Target, a bacterial activator of Hsp90 ATPase homolog 1-like protein (possibly a single domain): MQNVPATVFYFPTADALKAFHRFDVTQTHVSQGGDSVALWTVTGYDRNSGQNTALADFHARGMAETFRDMCAVVSG

Starting binder, an antibody Fv: VH: QVQLVQSGAEVKKPGASVKVSCKASGYTTDNLSANWMRQAPGQGLEWMGWINSRANLIKYADKFQGRVTFTLDTSISTAYMELSRLRSDDTAVYYCARGEYFEPFILVYWGQGTLVTVSS VL: DVVMTQSPLSLPVTLGQPASISCRSSQSLLDFMGNYMLHWYLQKPGQSPQLLIYKASNRASGVPDRFSGSGSGTDFTLKISRVEAEDVGVYYCMQLFELPFTFGQGTKLEIK

Backbone model:
């Protein structure tokens, strides 16, 4: 059994992704106890508000890009 | 280790507003979040909504939509919940809660609660 | 909304005996990572809720091993193998699978 590295999802289900579109991947940082941690963040725009929203954080760019592509499929 | 410290008890009249603060201590983070719950005397827990600075996301439970506002002040690691047009049935203990950064939906940390009493 | 239904709502138990609390959701709580987003909390008299079990079956840090959680899909159970006096309080299940997040009604455990 492998440990999944620090992956954070800000939505509870795949169906919640249907509220977003125009998914993108950007490099971001989070500060934890004085340390800066580099992450790859998948964002999407909320269809109702137009607000750009962080949907997930990944340590690996390839994981983020795979997830972004899956979001595009799920959301249509 | 994170501690959530809430503002003190408040007594309000119907029609007024209340603003409850929830300060996170232990260490500084730019990923500030809060879930807000309430519990009327002798009753169960009720989720009011959630705010997350990193996700740039605010969600209000439908029951409170239009009466509740969540805000954050990340410079002092403090979340706020403001409930307006108070009614007597808003009398409750209000809780803030959050998870660790990497497990935001496992609410490990809870504030001590803030009693809000609404009476004429 | 996901409705969480607990039973029993009142649970008198003799010290040292087992206890079991059921929680049923109106829909599956399985996320796409394979986790059940169902947690159990204990609210002792006069205190804030404290996490006991997360993701249906994982004990939170510091929780005695007499507490265990199980279940899948829509049916979840919290078990206490031997009830102690410190276990008195109200037990809540909570789903954080779908917004709005919802709690069960609570189960008040008392020593008879």
């Amino acid at each position: 059994m492998q440990n999944v590295p620090a992956t954070v999802f800000y939505f509870p289900t795949a169906d919640a992704l249907k509220a977003f579109h125009r998914f993108d991947v950007t490099q971001t940082h989070v500060s934890q106890g004085g340390d800066s941690v580099a992450l790859w963040t998948v964002t999407g725009y909320d269809r109702n508000s137009g607000q750009n929203t962080a949907l997930a954080d990944f340590h690996a760019r390839g994981m983020a890009e795979t997830f972004r592509d899956m979001c595009a499929v799920v959301s249509g | 280790q994170v501690q959530l410290v809430q503002s003190g008890a408040e007594v309000k009249k119907p029609g007024a507003s209340v603003k409850v603060s929830c300060k996170a201590s232990g260490y500084t983070t730019d990923n500030l979040s809060a879930n807000w719950m309430r519990q009327a005397p002798g009753q169960g827990l009720e989720w009011m909504g959630w705010i997350n600075s990193r996700a740039n996301l605010i969600k209000y439970a439908d029951k409170f939509q239009g009466r509740v506002t969540f805000t954050l002040d990340t410079s002092i690691s403090t979340a706020y919940m403001e409930l307006s047009r108070l009614r007597s049935d808003d009398t409750a203990v209000y809780y803030c809660a959050r998870g660790e950064y990497f497990e935001p939906f496992i609410l490990v940390y809870w504030g001590q609660g803030t009693l809000v009493t609404v009476s004429s | 909304d996901v409705v969480m239904t607990q039973s029993p709502l009142s649970l008198p138990v003799t010290l040292g005996q087992p206890a079991s609390i059921s929680c049923r959701s109106s829909q599956s709580l399985l996320d796409f990572m394979g986790n059940y987003m169902l947690h159990w909390y204990l609210q002792k008299p006069g205190q804030s809720p404290q996490l006991l079990i997360y993701k249906a079956s994982n004990r939170a840090s510091g929780v005695p091993d007499r507490f265990s959680g199980s279940g899948s899909g829509t049916d979840f159970t919290l078990k206490i193998s031997r009830v102690e006096a410190e276990d008195v309080g109200v037990y809540y299940c909570m789903q954080l699978f779908e917004l709005p997040f919802t709690f069960g009604q609570g189960t008040k455990l008392e020593i008879k």

The site spans the target strands carrying Val8, Thr28 to Gln32, Thr41 and Gln51 to Asp57, together with the loop from Tyr10 to Thr13 and nearby helical residues such as Phe67. Binder residues are marked HC (heavy chain) or LC (light chain), and numbering runs sequentially along each chain. All structures and outcomes here are model predictions, not experimental results. Each round is compared with the reference, the best design so far, which at first is the starting Fv.

Round 1 replaces LC Phe97 with Val in CDR-L3, which in the model renders the binder less sticky toward the target. The Phe ring rests against target Thr13. A smaller side chain may cover that loop less well, but the variant has no reliable pose to confirm this.

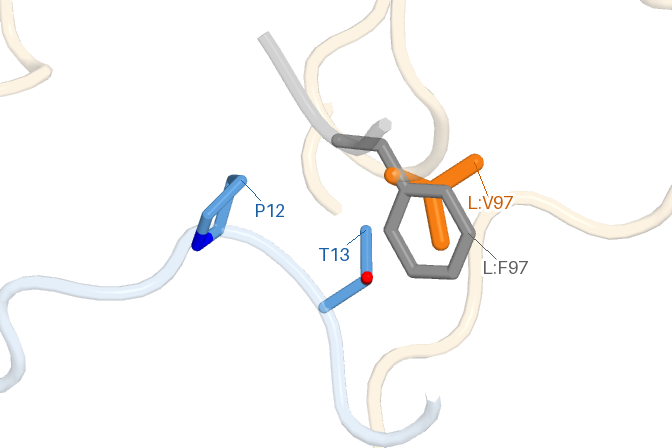
LC Phe97 to Val beside target Pro12 and Thr13, with the old side chain gray, the new one orange and target residues blue. These views use one predicted model apiece and draw its polar contacts as dashes; some don't hold up in repeat predictions, and the text doesn't count them.

Round 2 puts HC Thr29 to Ser (CDR-H1) and HC Arg54 to Leu (CDR-H2) into the reference, and predicted binding loosens. HC Thr29 hydrogen-bonds to the backbone of target Ser31. HC Arg54 lies against target Tyr10, hydrogen-bonds to Thr28, Thr41 and the His29 backbone, and forms a salt bridge with Asp57. Leu cannot supply those polar contacts, though the effects of the two replacements cannot be separated.

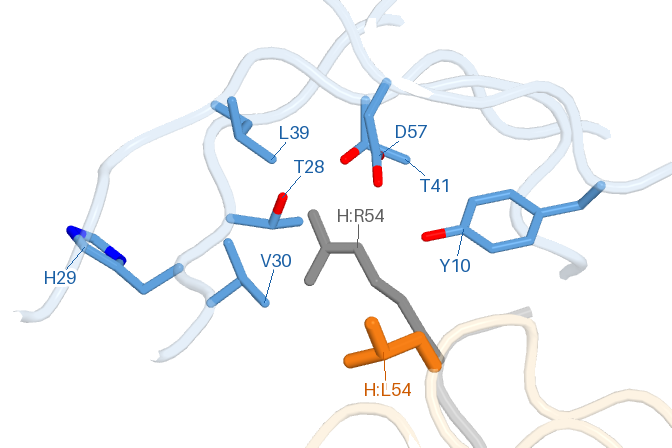
HC Arg54 to Leu among target Tyr10, Thr28, His29, Thr41 and Asp57.

Round 3 examines HC Asn52 to Leu with HC Arg54 to Lys, both in CDR-H2, and the computed result is a loss relative to the reference. Both original residues touch target Tyr10. Lys keeps the charge but lacks the flat guanidinium group that donates hydrogen bonds in several directions. With an uncertain pose, either replacement could be responsible.

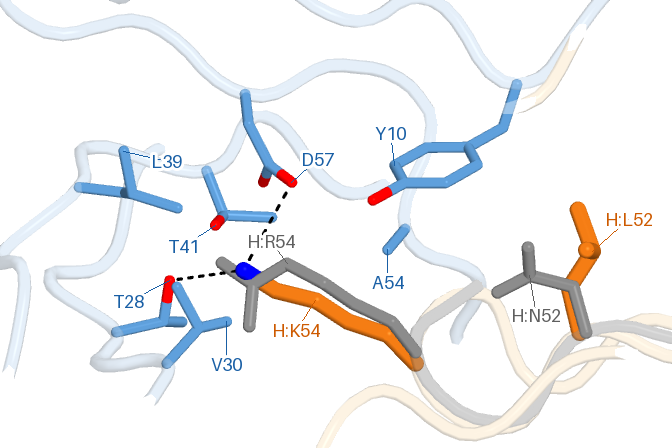
HC Arg54 to Lys and HC Asn52 to Leu near target Tyr10, Thr28, Thr41 and Asp57.

In round 4, with only HC Arg54 to Ile in place, the binder is predicted to underperform the reference. This isolates the position. No dependable pose emerges, but a short hydrocarbon can neither pair with target Asp57 nor hydrogen-bond to the threonines, which probably explains the loss.

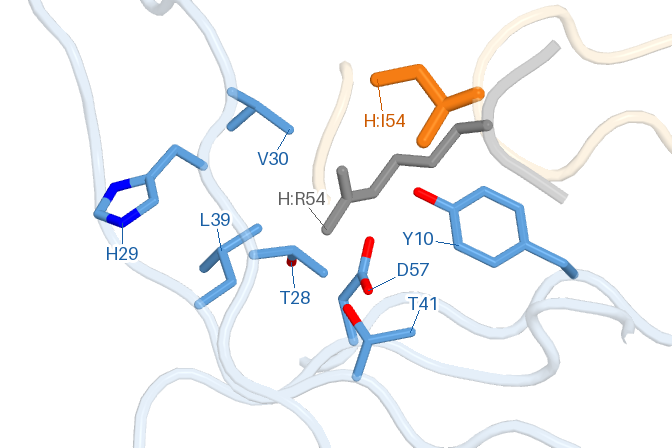
HC Arg54 to Ile with target Tyr10, Thr28, Thr41 and Asp57.

Round 5 takes HC Asn56 to Leu in CDR-H2, which on this prediction would make binding weaker. Asn sits against target Gln51 and hydrogen-bonds both to it and to the backbone of target Asn52. Leu is similar in size but has no amide, so lost polarity is a plausible cause.

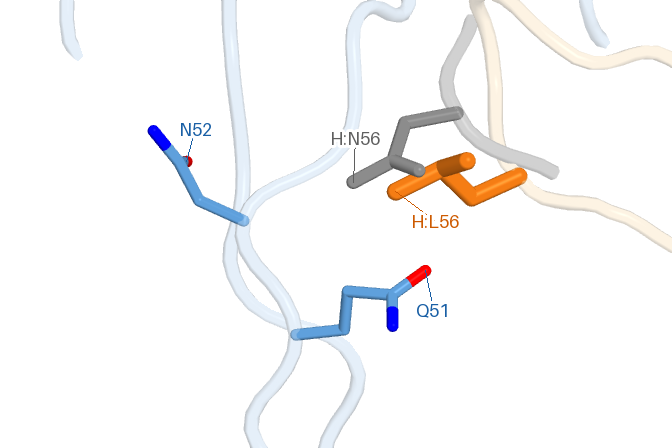
HC Asn56 to Leu beside target Gln51 and Asn52.

In the round 6 variant, HC Ala55 to Tyr, modelled recognition of the target is poorer than in the reference. This CDR-H2 Ala nestles against target Tyr10 while its backbone hydrogen-bonds to that of target Ala54. Such a close approach may leave little room for a ring, although Tyr cannot be placed with confidence.

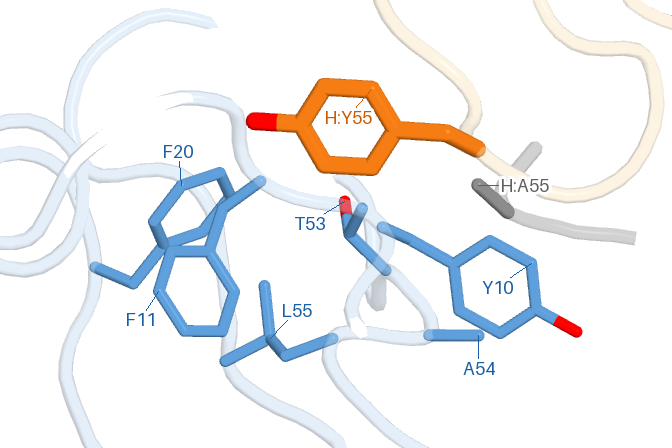
HC Ala55 to Tyr among target Tyr10, Phe11, Phe20 and Ala54.

Round 7 changes LC Glu98 to Asp in CDR-L3, leaving the modelled binder less sticky toward the target. Glu only grazes target Pro12, and Asp keeps the charge on a shorter side chain. The contacts do not explain this result.

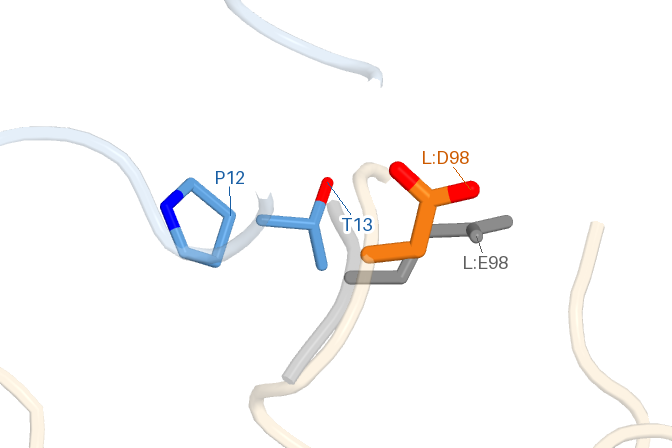
LC Glu98 to Asp near target Pro12 and Thr13.

Built into the reference in round 8, HC Arg54 to Asn and LC Phe97 to Met together loosen predicted binding. Asn is polar but neutral, and probably too short to span the partners of Arg, while Met removes the ring beside target Thr13. The pose is unresolved, and neither replacement takes the blame alone.

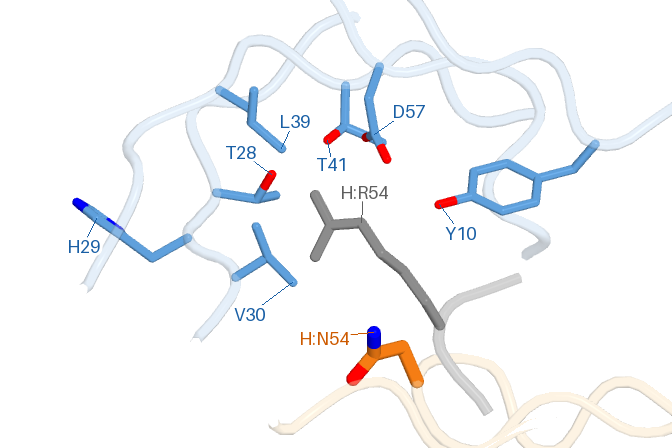
HC Arg54 to Asn, overlaid on the reference pose, with target Tyr10, Thr28, Thr41 and Asp57.

Round 9 tests HC Tyr101 to Asp in CDR-H3, and the prediction is a loss of binding against the reference. Tyr covers target Val8 and Val30 and hydrogen-bonds to Asp57. Asp would remove that nonpolar cover and bring a negative charge toward another, either of which could hurt.

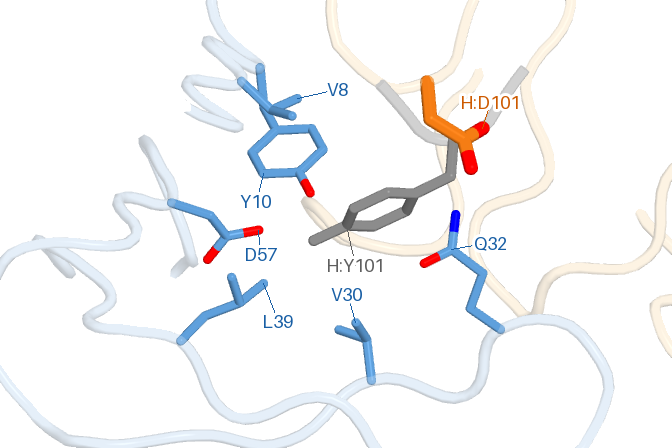
HC Tyr101 to Asp among target Val8, Tyr10, Val30 and Asp57.

With HC Ala55 to Thr in round 10, the binder is expected to fall behind the reference. Its new contacts are uncertain, but even this modest, branched enlargement fares worse, as Tyr does. Both results suggest limited space where the binder backbone meets target Ala54. The starting Fv is still the reference.

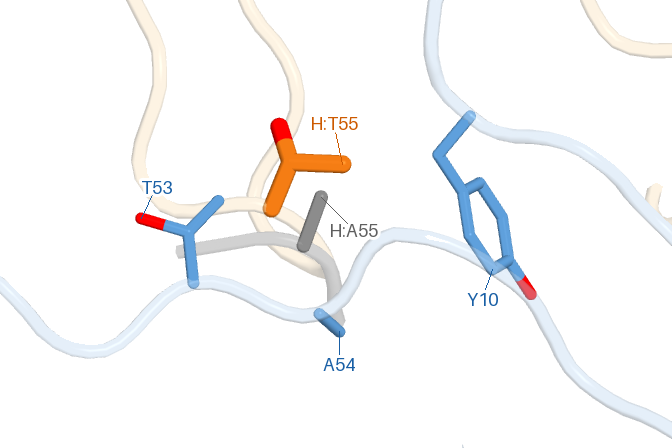
HC Ala55 to Thr beside target Tyr10, Thr53 and Ala54.

Round 11 takes HC Thr29 to Tyr, which on this prediction would make binding stronger. The hydrogen bond from Thr to the target Ser31 backbone gives way to packing against Val30 and Gln32 and a hydrogen bond to Gln32. Elsewhere, HC Asp30 gains a backbone-to-backbone hydrogen bond with target Ser31, and HC Phe102 meets target Pro5. A broad ring with a polar tip seems to suit this partly nonpolar strand. The variant becomes the reference.

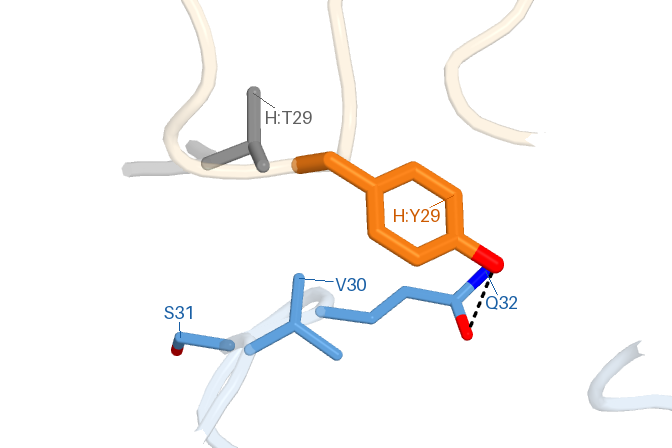
HC Thr29 to Tyr along target Val30, Ser31 and Gln32.

In the round 12 variant, HC Asp30 to Ser in CDR-H1, computed recognition is poorer than in the reference. Asp rests on target Ser31 and bonds to its backbone through both main chain and side chain. Ser may be too short to keep that arrangement, though no trustworthy pose is available.

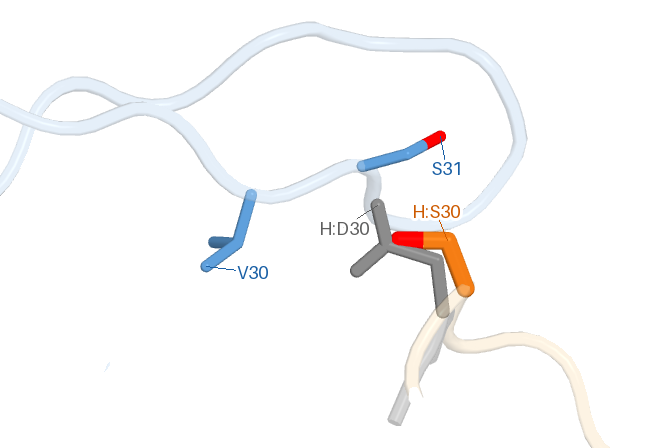
HC Asp30 to Ser beside target Val30 and Ser31.

Round 13 changes HC Asn52 to Thr, rendering the binder far less sticky in the model. Asn leans on target Tyr10, a contact that alone hardly explains so large a drop. It may also help shape CDR-H2, an inference consistent with the loss when Leu occupies this position in round 3.

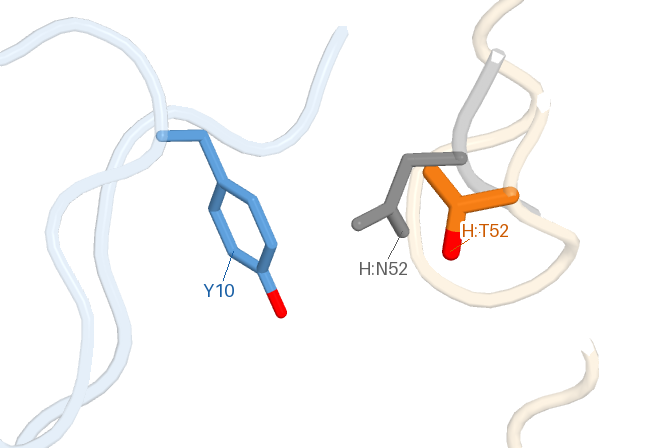
HC Asn52 to Thr beside target Tyr10.

Introduced into the reference in round 14, LC Leu96 to Trp in CDR-L3 roughly preserves predicted binding. Either residue merely brushes target Pro12. HC Lys59 gains a salt bridge with target Asp46, while HC Asp30 loses its backbone-to-backbone bond with target Ser31, and HC Asn52 and HC Arg54 lose their packing against target Tyr10. These shifts may offset one another. The reference keeps Leu.

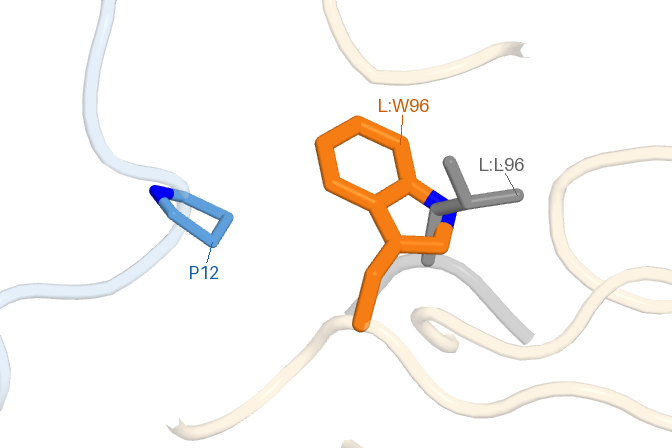
LC Leu96 to Trp near target Pro12.

Round 15 examines HC Tyr101 to Asn, and the computed result is a large loss relative to the reference. Asn is neutral, so charge repulsion cannot account for both this result and round 9. Neither variant has a settled pose, but both lack the ring that covers target Val8 and Val30 and carries a hydroxyl to Asp57, which is the likelier shared cause.

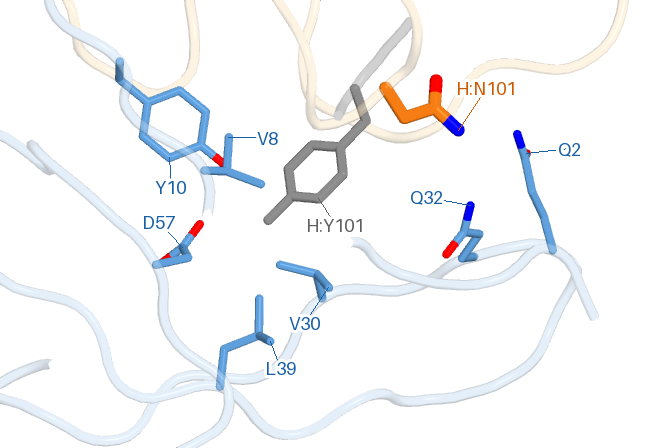
HC Tyr101 to Asn among target Val8, Tyr10, Val30 and Asp57.

With LC Leu96 to Asn in round 16, the binder is predicted to fall far behind the reference. The faint contact between Leu and target Pro12 does not explain this. Since Trp is tolerated, hydrophobic bulk here may support the binder's own loops.

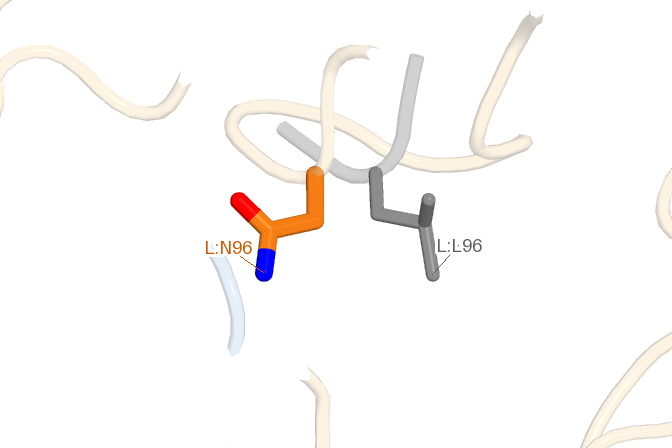
LC Leu96 to Asn, with no target residue close enough to be drawn.

Round 17 combines HC Asn31 to Val (CDR-H1) with LC Phe97 to Val, which on this prediction would make binding much stronger. HC Asn31 has no steady target contact, whereas HC Val31 lightly touches target Val30. LC Val97 keeps the contact with target Thr13. Relative to the reference, LC Phe32 gains packing against target Phe11, HC Leu57 loses it, and HC Phe102 leaves target Val8.

These modest shifts do not readily explain the size of the gain. LC Phe97 to Val alone is a loss in round 1, so either HC Val31 outweighs it or its effect depends on a background that now includes HC Tyr29. No variant isolates HC Val31, so the credit goes to the pair, and both enter the reference.

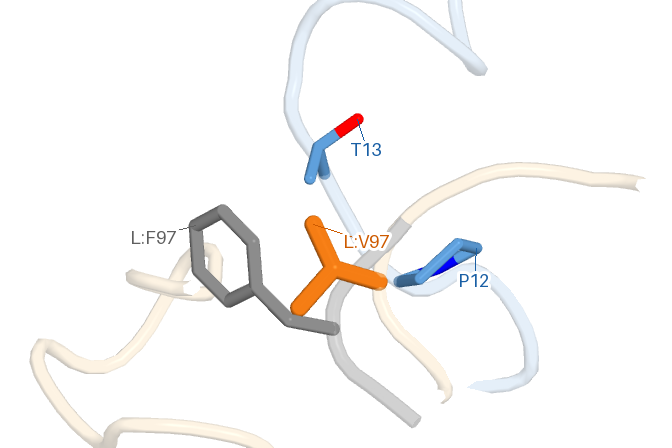
LC Phe97 to Val beside target Pro12 and Thr13.

In the round 18 variant, HC Leu57 to Ile in CDR-H2, modelled recognition improves over the reference. Both isomers lie against target Thr53, and HC Asn56 loses its hydrogen bond to target Gln51. The contacts offer no clear reason for the gain, though branching nearer the backbone may steady this segment. Ile is carried forward.

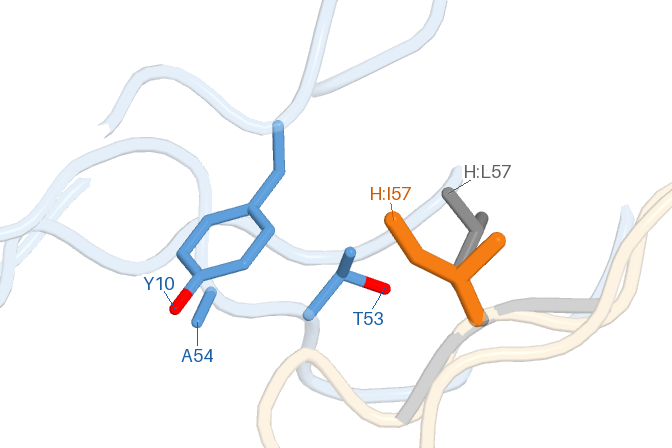
HC Leu57 to Ile near target Tyr10, Thr53 and Ala54.

The best design overall is the round 18 variant, carrying HC Thr29 to Tyr, HC Asn31 to Val, HC Leu57 to Ile and LC Phe97 to Val. Its predicted binding is far better than that of the starting Fv, and its interface is modelled with moderate confidence.

Final sequence: VH: QVQLVQSGAEVKKPGASVKVSCKASGYTYDVLSANWMRQAPGQGLEWMGWINSRANIIKYADKFQGRVTFTLDTSISTAYMELSRLRSDDTAVYYCARGEYFEPFILVYWGQGTLVTVSS VL: DVVMTQSPLSLPVTLGQPASISCRSSQSLLDFMGNYMLHWYLQKPGQSPQLLIYKASNRASGVPDRFSGSGSGTDFTLKISRVEAEDVGVYYCMQLVELPFTFGQGTKLEIK

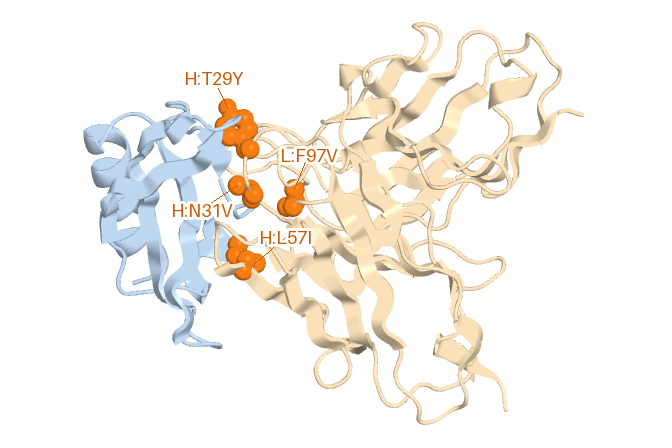
The whole final complex, with the target pale blue, the binder pale orange and side chains that differ from the start as orange spheres.

The predictions favor a closely fitted CDR-H2: Arg at HC 54 to engage target Asp57, Thr28 and Thr41, a small Ala at HC 55, Asn at HC 52 and HC 56, and Ile at HC 57 against target Thr53. Along target Val30 to Gln32, they favor Tyr at HC 29 and Asp at HC 30, with another Tyr at HC 101 linking target Val8 and Asp57. Val at HC 31 and Val at LC 97 are supported only as a pair. HC Phe105 and LC Phe32 provide aromatic packing around target Phe11, though neither is varied. The predictions argue against replacing HC Arg54 with a hydrocarbon, enlarging HC Ala55, removing the amides at HC 52 or HC 56, shortening HC Asp30 or LC Glu98, and putting small polar residues at HC 101 or LC 96.